# Design review: a minibinder against an ArsR-type helix-turn-helix protein

## The starting design and how it sat

The target was an HTH arsR-type domain-containing protein, and the binder was a 93-residue minibinder. Every structure and binding outcome here was computed, not measured.

Target sequence: MSFNEAFKAIADPTRRKILTLLRAGELTAGEIASHFAMQKPSVSHHLKILKQADLVQDRREGQHIYYSLNTTVFQDLLRWFYDFVEKGEGHDER

Starting binder: DENDKVINISEMSDKDLKKIVKKIFKSKDFAKQKYSKKDKKRMEKLAVKLLKKMREEAKKDPELEGVTIATIKWIILTVVPIMLEILKAQEAQ

The binder's third helix laid K49, L50, K53 and M54 against an aromatic patch formed by target F3, F7, W80, F81 and Y82. In the following loop, binder D61, E63 and L64 met target N4 and K8. The fourth helix ran from target I10 and R16, past R23, to the hydrophobic surface around F74, L77 and L78.

## The loop and its flanking helices

Trial 1 modeled E63P/L87F, which appeared to impair binding relative to the start. Binder E63 had formed a salt bridge with target K8, and binder L87 had rested on target L78. The variant could not be placed reliably, so the lost charge, the rigid proline and the bulkier ring all remained possible causes.

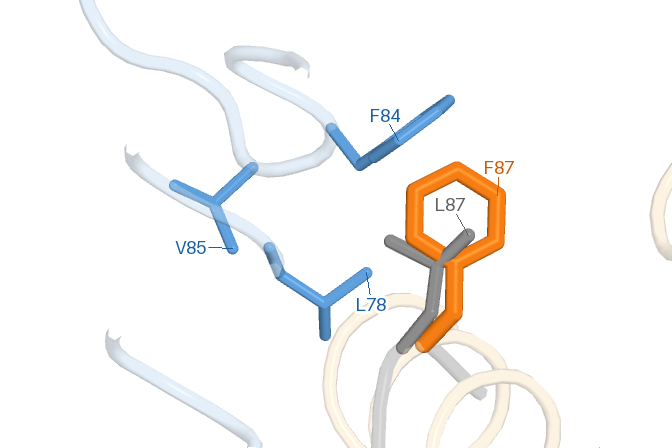
L87F overlaid on the earlier pose, with the old side chain gray, the new one orange, and target L78, F84 and V85 blue. Dashes in these pictures mark polar contacts in a single prediction; the description keeps to bonds found in a majority of the models.

The predicted outcome for L64M/I86W in trial 2, again compared with the start, was a loss. Binder L64 had touched target N4, while I86 had nestled among target T71, F74, Q75 and L78. No dependable pose emerged. Tryptophan may have been too large for that site, though the loop substitution could also have contributed.

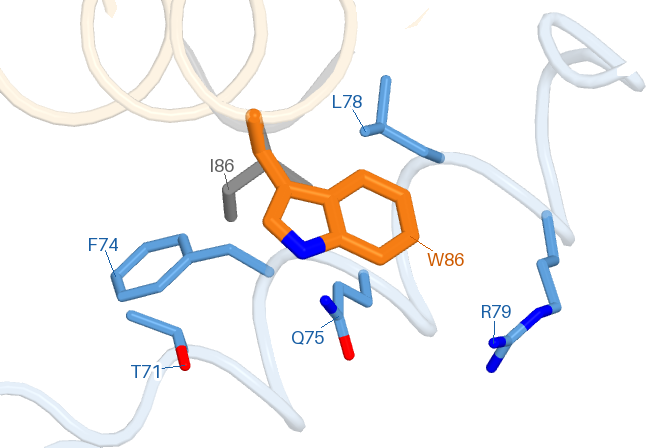
I86W overlaid on the earlier pose, near target T71, F74, Q75 and L78.

With K53F/E91M in trial 3, computed binding stayed level. The binder's new phenylalanine kept the lysine's contacts with target F3 and W80 and exchanged F81 for L77. Binder position 91 made no lasting contact in either form, and I86 lost target Q75. The start remained the best design so far.

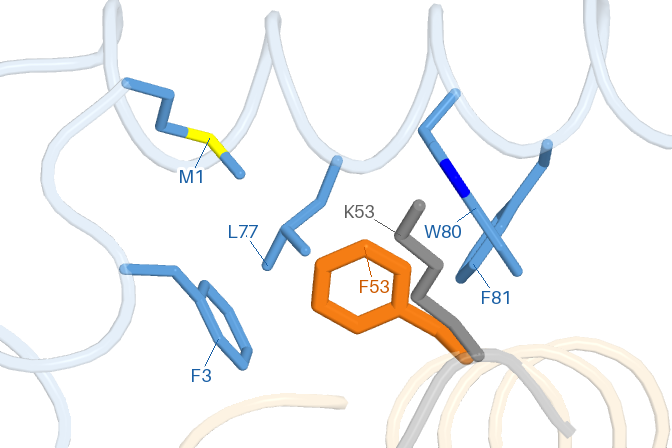
K53F with the old binder overlaid on the new pose, near target F3, L77, W80 and F81.

In a word, the prediction for I82W in trial 4 was worse. Binder I82 had fitted against target R23, L69 and F74, and the variant had no trustworthy placement. As a lone substitution, it suggested that this site had little room for a large ring.

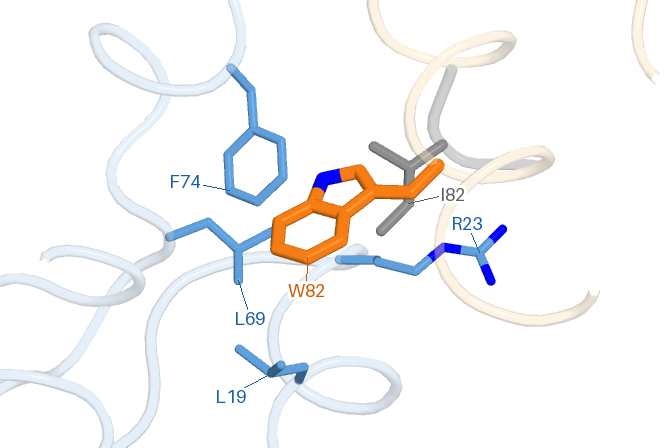
I82W beside target L19, R23, L69 and F74.

Trial 5 set E57V/D61Q against the start, and its predicted binding was inferior. Binder E57 had only grazed target F3 and F7, while D61 had hydrogen-bonded to target N4. Disturbing that bond was a plausible cost, but the variant's pose was too uncertain to show it.

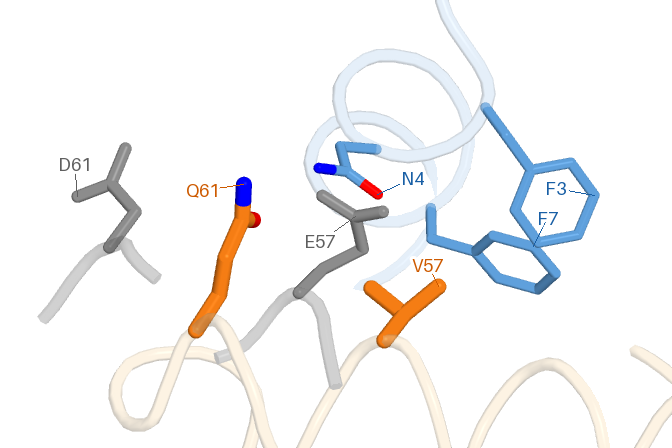
E57V/D61Q beside target F3, N4 and F7.

Modeling K53Y/M83W in trial 6 pointed to weaker binding. Binder K53 had lain against target F3, W80 and F81, and M83 against target L77, L78 and F81. Adding large rings at both sites may have crowded the interface, although no reliable pose was available to confirm this. The start still stood.

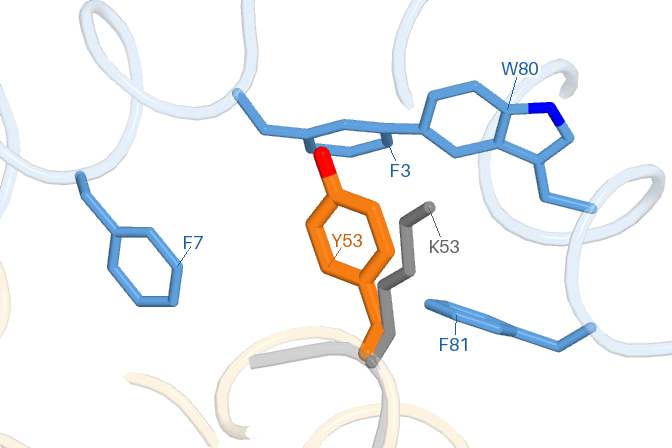
K53Y overlaid on the earlier pose, near target F3, F7, W80 and F81.

## The aromatic patch and the neighboring loop

Given K53L alone in trial 7, predicted binding rose sharply. Where the binder's lysine had touched target F3, W80 and F81, leucine settled against F3 and F7. The likely benefit was a compact hydrophobic side chain among aromatic rings, without the cost of partly burying a charge. This became the best design so far.

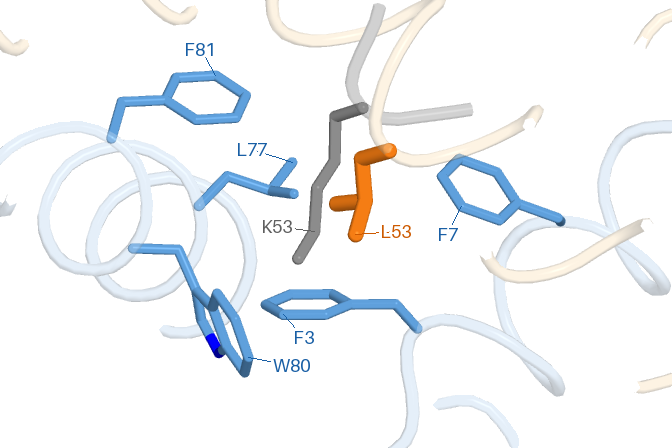
K53L among target F3, F7, L77, W80 and F81.

For K41H/L64E in trial 8, the computed verdict was much worse. Binder L64 had by now covered target N4, F7 and K8, whereas glutamate held no stable contact, and position 41 engaged nothing either way. Binder D61 lost its bonds to target N4 and K8, and binder E57 left target F7, although binder Y35 gained a hydrogen bond to target R23. This pattern suggested that a charge at position 64 had loosened the loop.

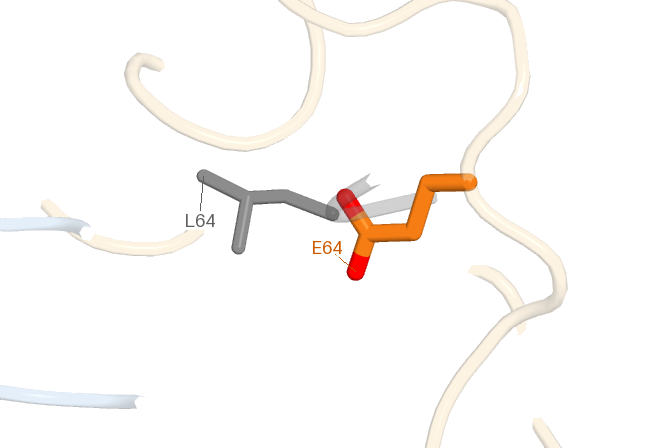
L64E with the old binder overlaid on the new pose and no target residue near enough to draw.

Compared with the best design so far, L53M/E85L in trial 9 was predicted to be inferior. Binder M53 retained target F3 and F7 and added L77, W80 and F81, while the substitution at binder E85 removed a salt bridge to target R23. Either could have been responsible, but wider contact at position 53 did not ensure a better design.

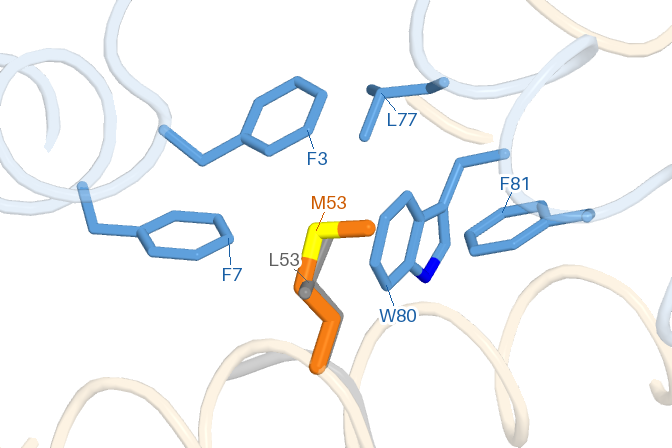
L53M among target F3, F7, L77, W80 and F81.

Trial 10 modeled K45S/K49G, which appeared to enhance binding. Binder position 45 had no persistent contact before or after. Binder K49 had leaned on target F81, whereas glycine only brushed W80 and F81, and binder L50 lost target F7. These contacts did not explain the gain, though shedding a long, charged side chain may have eased the fit. Both substitutions were carried forward.

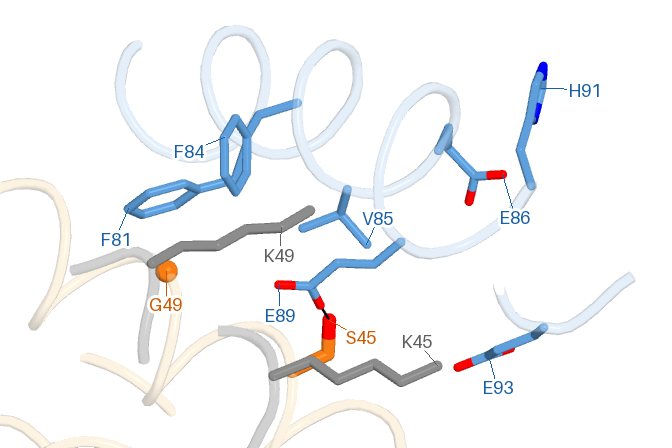
K45S/K49G near target F81, F84, V85 and E89.

## The polar edges and the helical face

The computed result for D61H/M83Y in trial 11 was a heavy loss. Binder D61 had made a hydrogen bond to target N4 and a salt bridge to K8, while binder M83 had sat on target L77 and L78. The variant found no convincing pose. Removing the acid and pushing a polar ring against leucines were both plausible penalties.

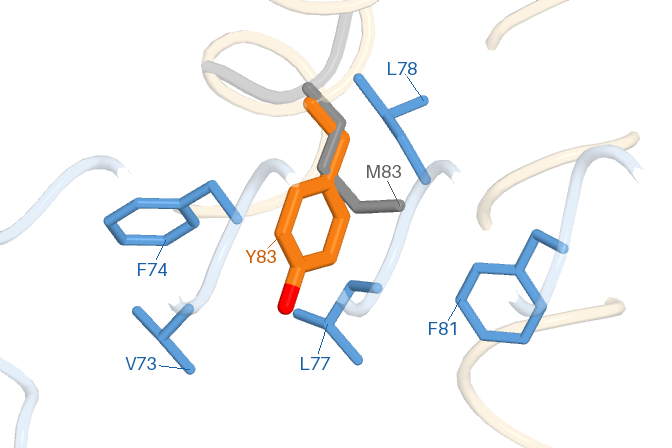
M83Y overlaid on the earlier pose, near target F74, L77, L78 and F81.

With E63D/E85T in trial 12, expected binding held steady. The shorter binder D63 preserved the salt bridge to target K8 but no longer packed against it, and binder T85 gave up the bridge to target R23. That second bridge therefore looked dispensable, at least in this pairing. Neither substitution was kept.

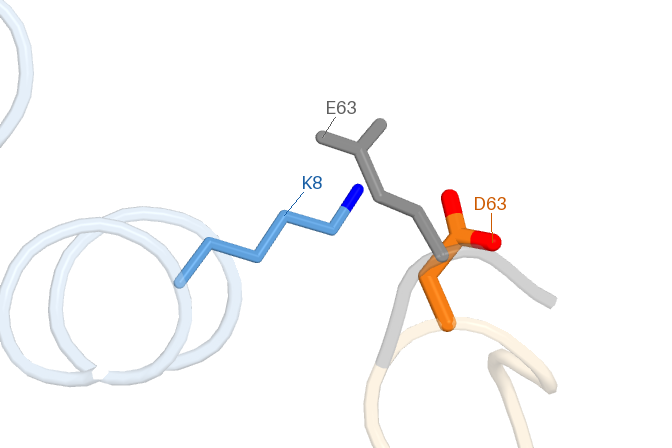
E63D beside target K8.

Neutral best described the prediction for K18E/S45K in trial 13, which was not adopted. Binder position 18 stayed out of the interface, and the restored K45 merely skimmed target F81. Since this lysine returned without evident cost, K49G was the likelier source of the gain in trial 10.

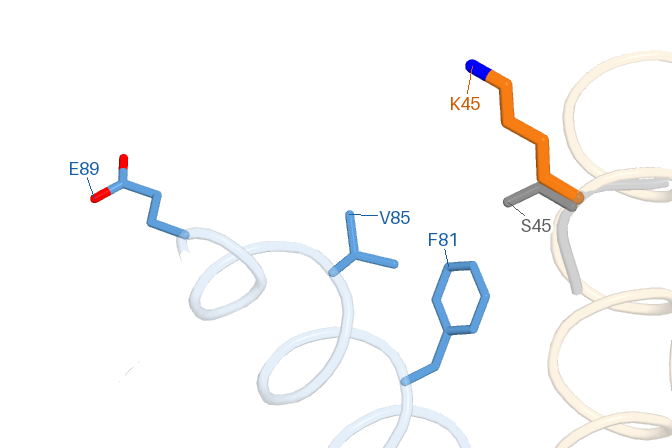
S45K near target F81, V85 and E89.

Trial 14 weighed G49L/T71W against the best design so far, and its modeled binding was far inferior. Binder L49 reached target F81 and F84, while binder L46 lost target F81 and L50 regained target F7. Binder T71 had touched target I10 and hydrogen-bonded to R16; tryptophan spread over target F7, I10, A11 and R16 without that bond. The missing bond or added bulk at either site may have outweighed the extra packing.

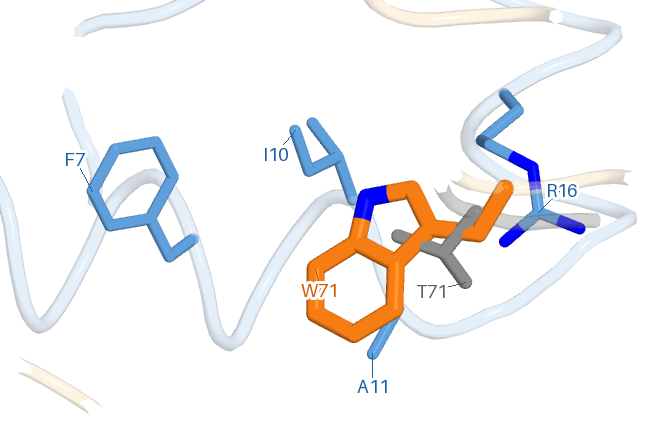
T71W beside target F7, I10, A11 and R16.

## The margins of the interface

As modeled in trial 15, K52Y/T78V appeared to strengthen binding. Binder Y52 rested on target F84, as the lysine had, perhaps offering a better match between rings. Binder T78 had scarcely reached target T20 and R23, while the similarly sized, nonpolar valine packed against R23. Their separate contributions were unknown, and both entered the best design so far.

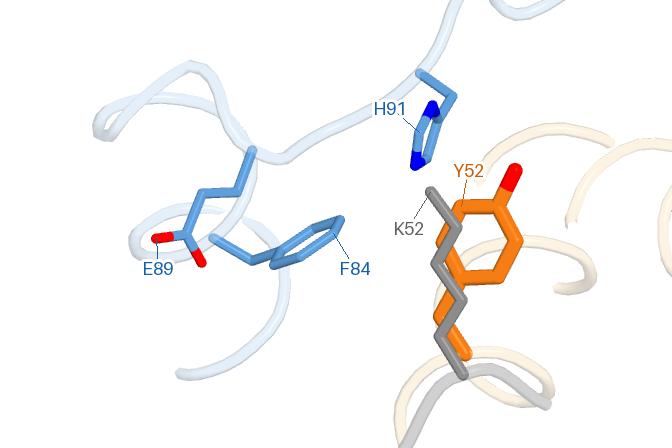
K52Y near target F84, E89 and H91.

The predicted outcome for D14N in trial 16 was a wash. In the binder's first helix, D14 had lacked any consistent contact, and asparagine came only into glancing range of target H91 and D92. The site seemed too peripheral to matter, and aspartate was retained.

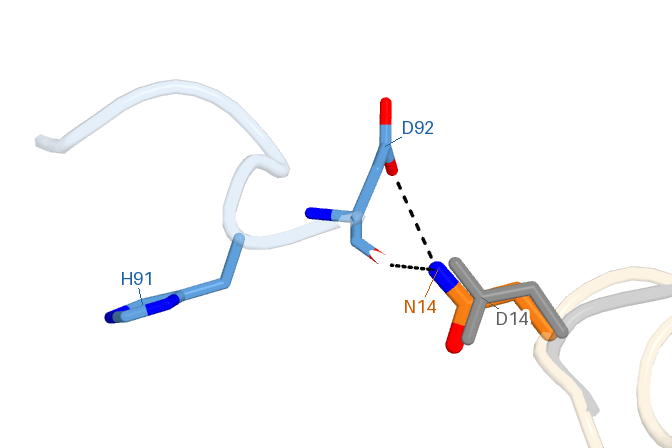
D14N near target H91 and D92.

Given M54L/A70Y in trial 17, computed binding dropped. Binder position 54 still met target F7, and position 70 still only grazed target R16. Elsewhere, binder E57 gained target N4, but T71 lost its packing on target I10, W74 its hydrogen bond to the target R16 backbone, and V78 its packing on target R23. The pair may have shifted the fourth helix, and it was not kept.

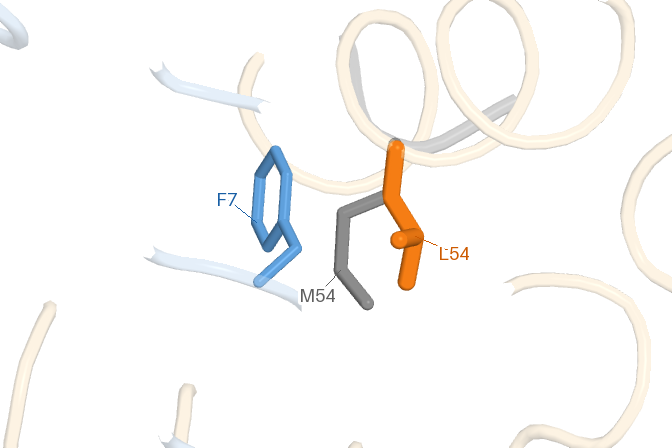
M54L beside target F7.

## What the target wants from a binder

The best design overall came from trial 15 and carried K45S/K49G/K52Y/K53L/T78V. It was predicted to bind far better than the start, with a confidently modeled interface.

Final binder: DENDKVINISEMSDKDLKKIVKKIFKSKDFAKQKYSKKDKKRMESLAVGLLYLMREEAKKDPELEGVTIATIKWIILVVVPIMLEILKAQEAQ

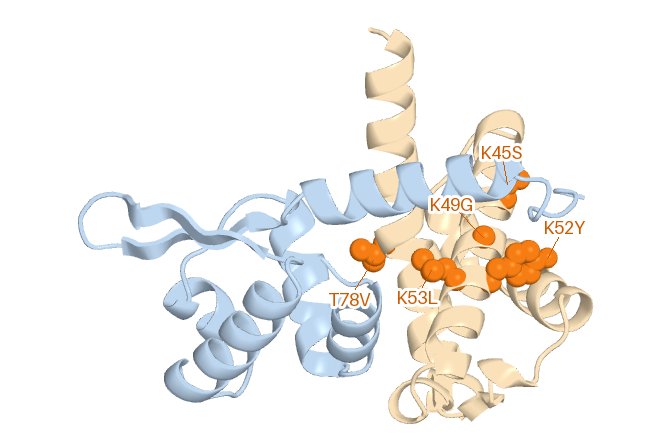
The final complex, with the target pale blue, the binder pale orange, and side chains that differ from the start as orange spheres.

Along the binder's third helix, the predictions favored hydrophobic side chains of suitable size. The clearest case was leucine at 53, against target F3, F7 and W80, supported by binder L46, L50 and M54. Glycine at 49, tyrosine at 52 and, on the fourth helix, valine at 78 were favored only as members of pairs.

In the loop, the favored designs kept acids at binder 61 and 63 facing target K8, with a hydrophobic L64 over target N4, F7 and K8. On the fourth helix, binder T71 and W74 combined packing with hydrogen bonds around target I10, R16 and T20. The aliphatic binder residues V79, I82, M83, I86 and L87 covered target F74, L77 and L78.

The predictions argued directly against tryptophan at binder 82. Paired substitutions also cautioned against large rings at 70, 71, 83, 86 and 87, a charge at 64, proline at 63 and replacing D61. Overall, they favored a close nonpolar fit with the loop's polar contacts intact over simply touching more of the target.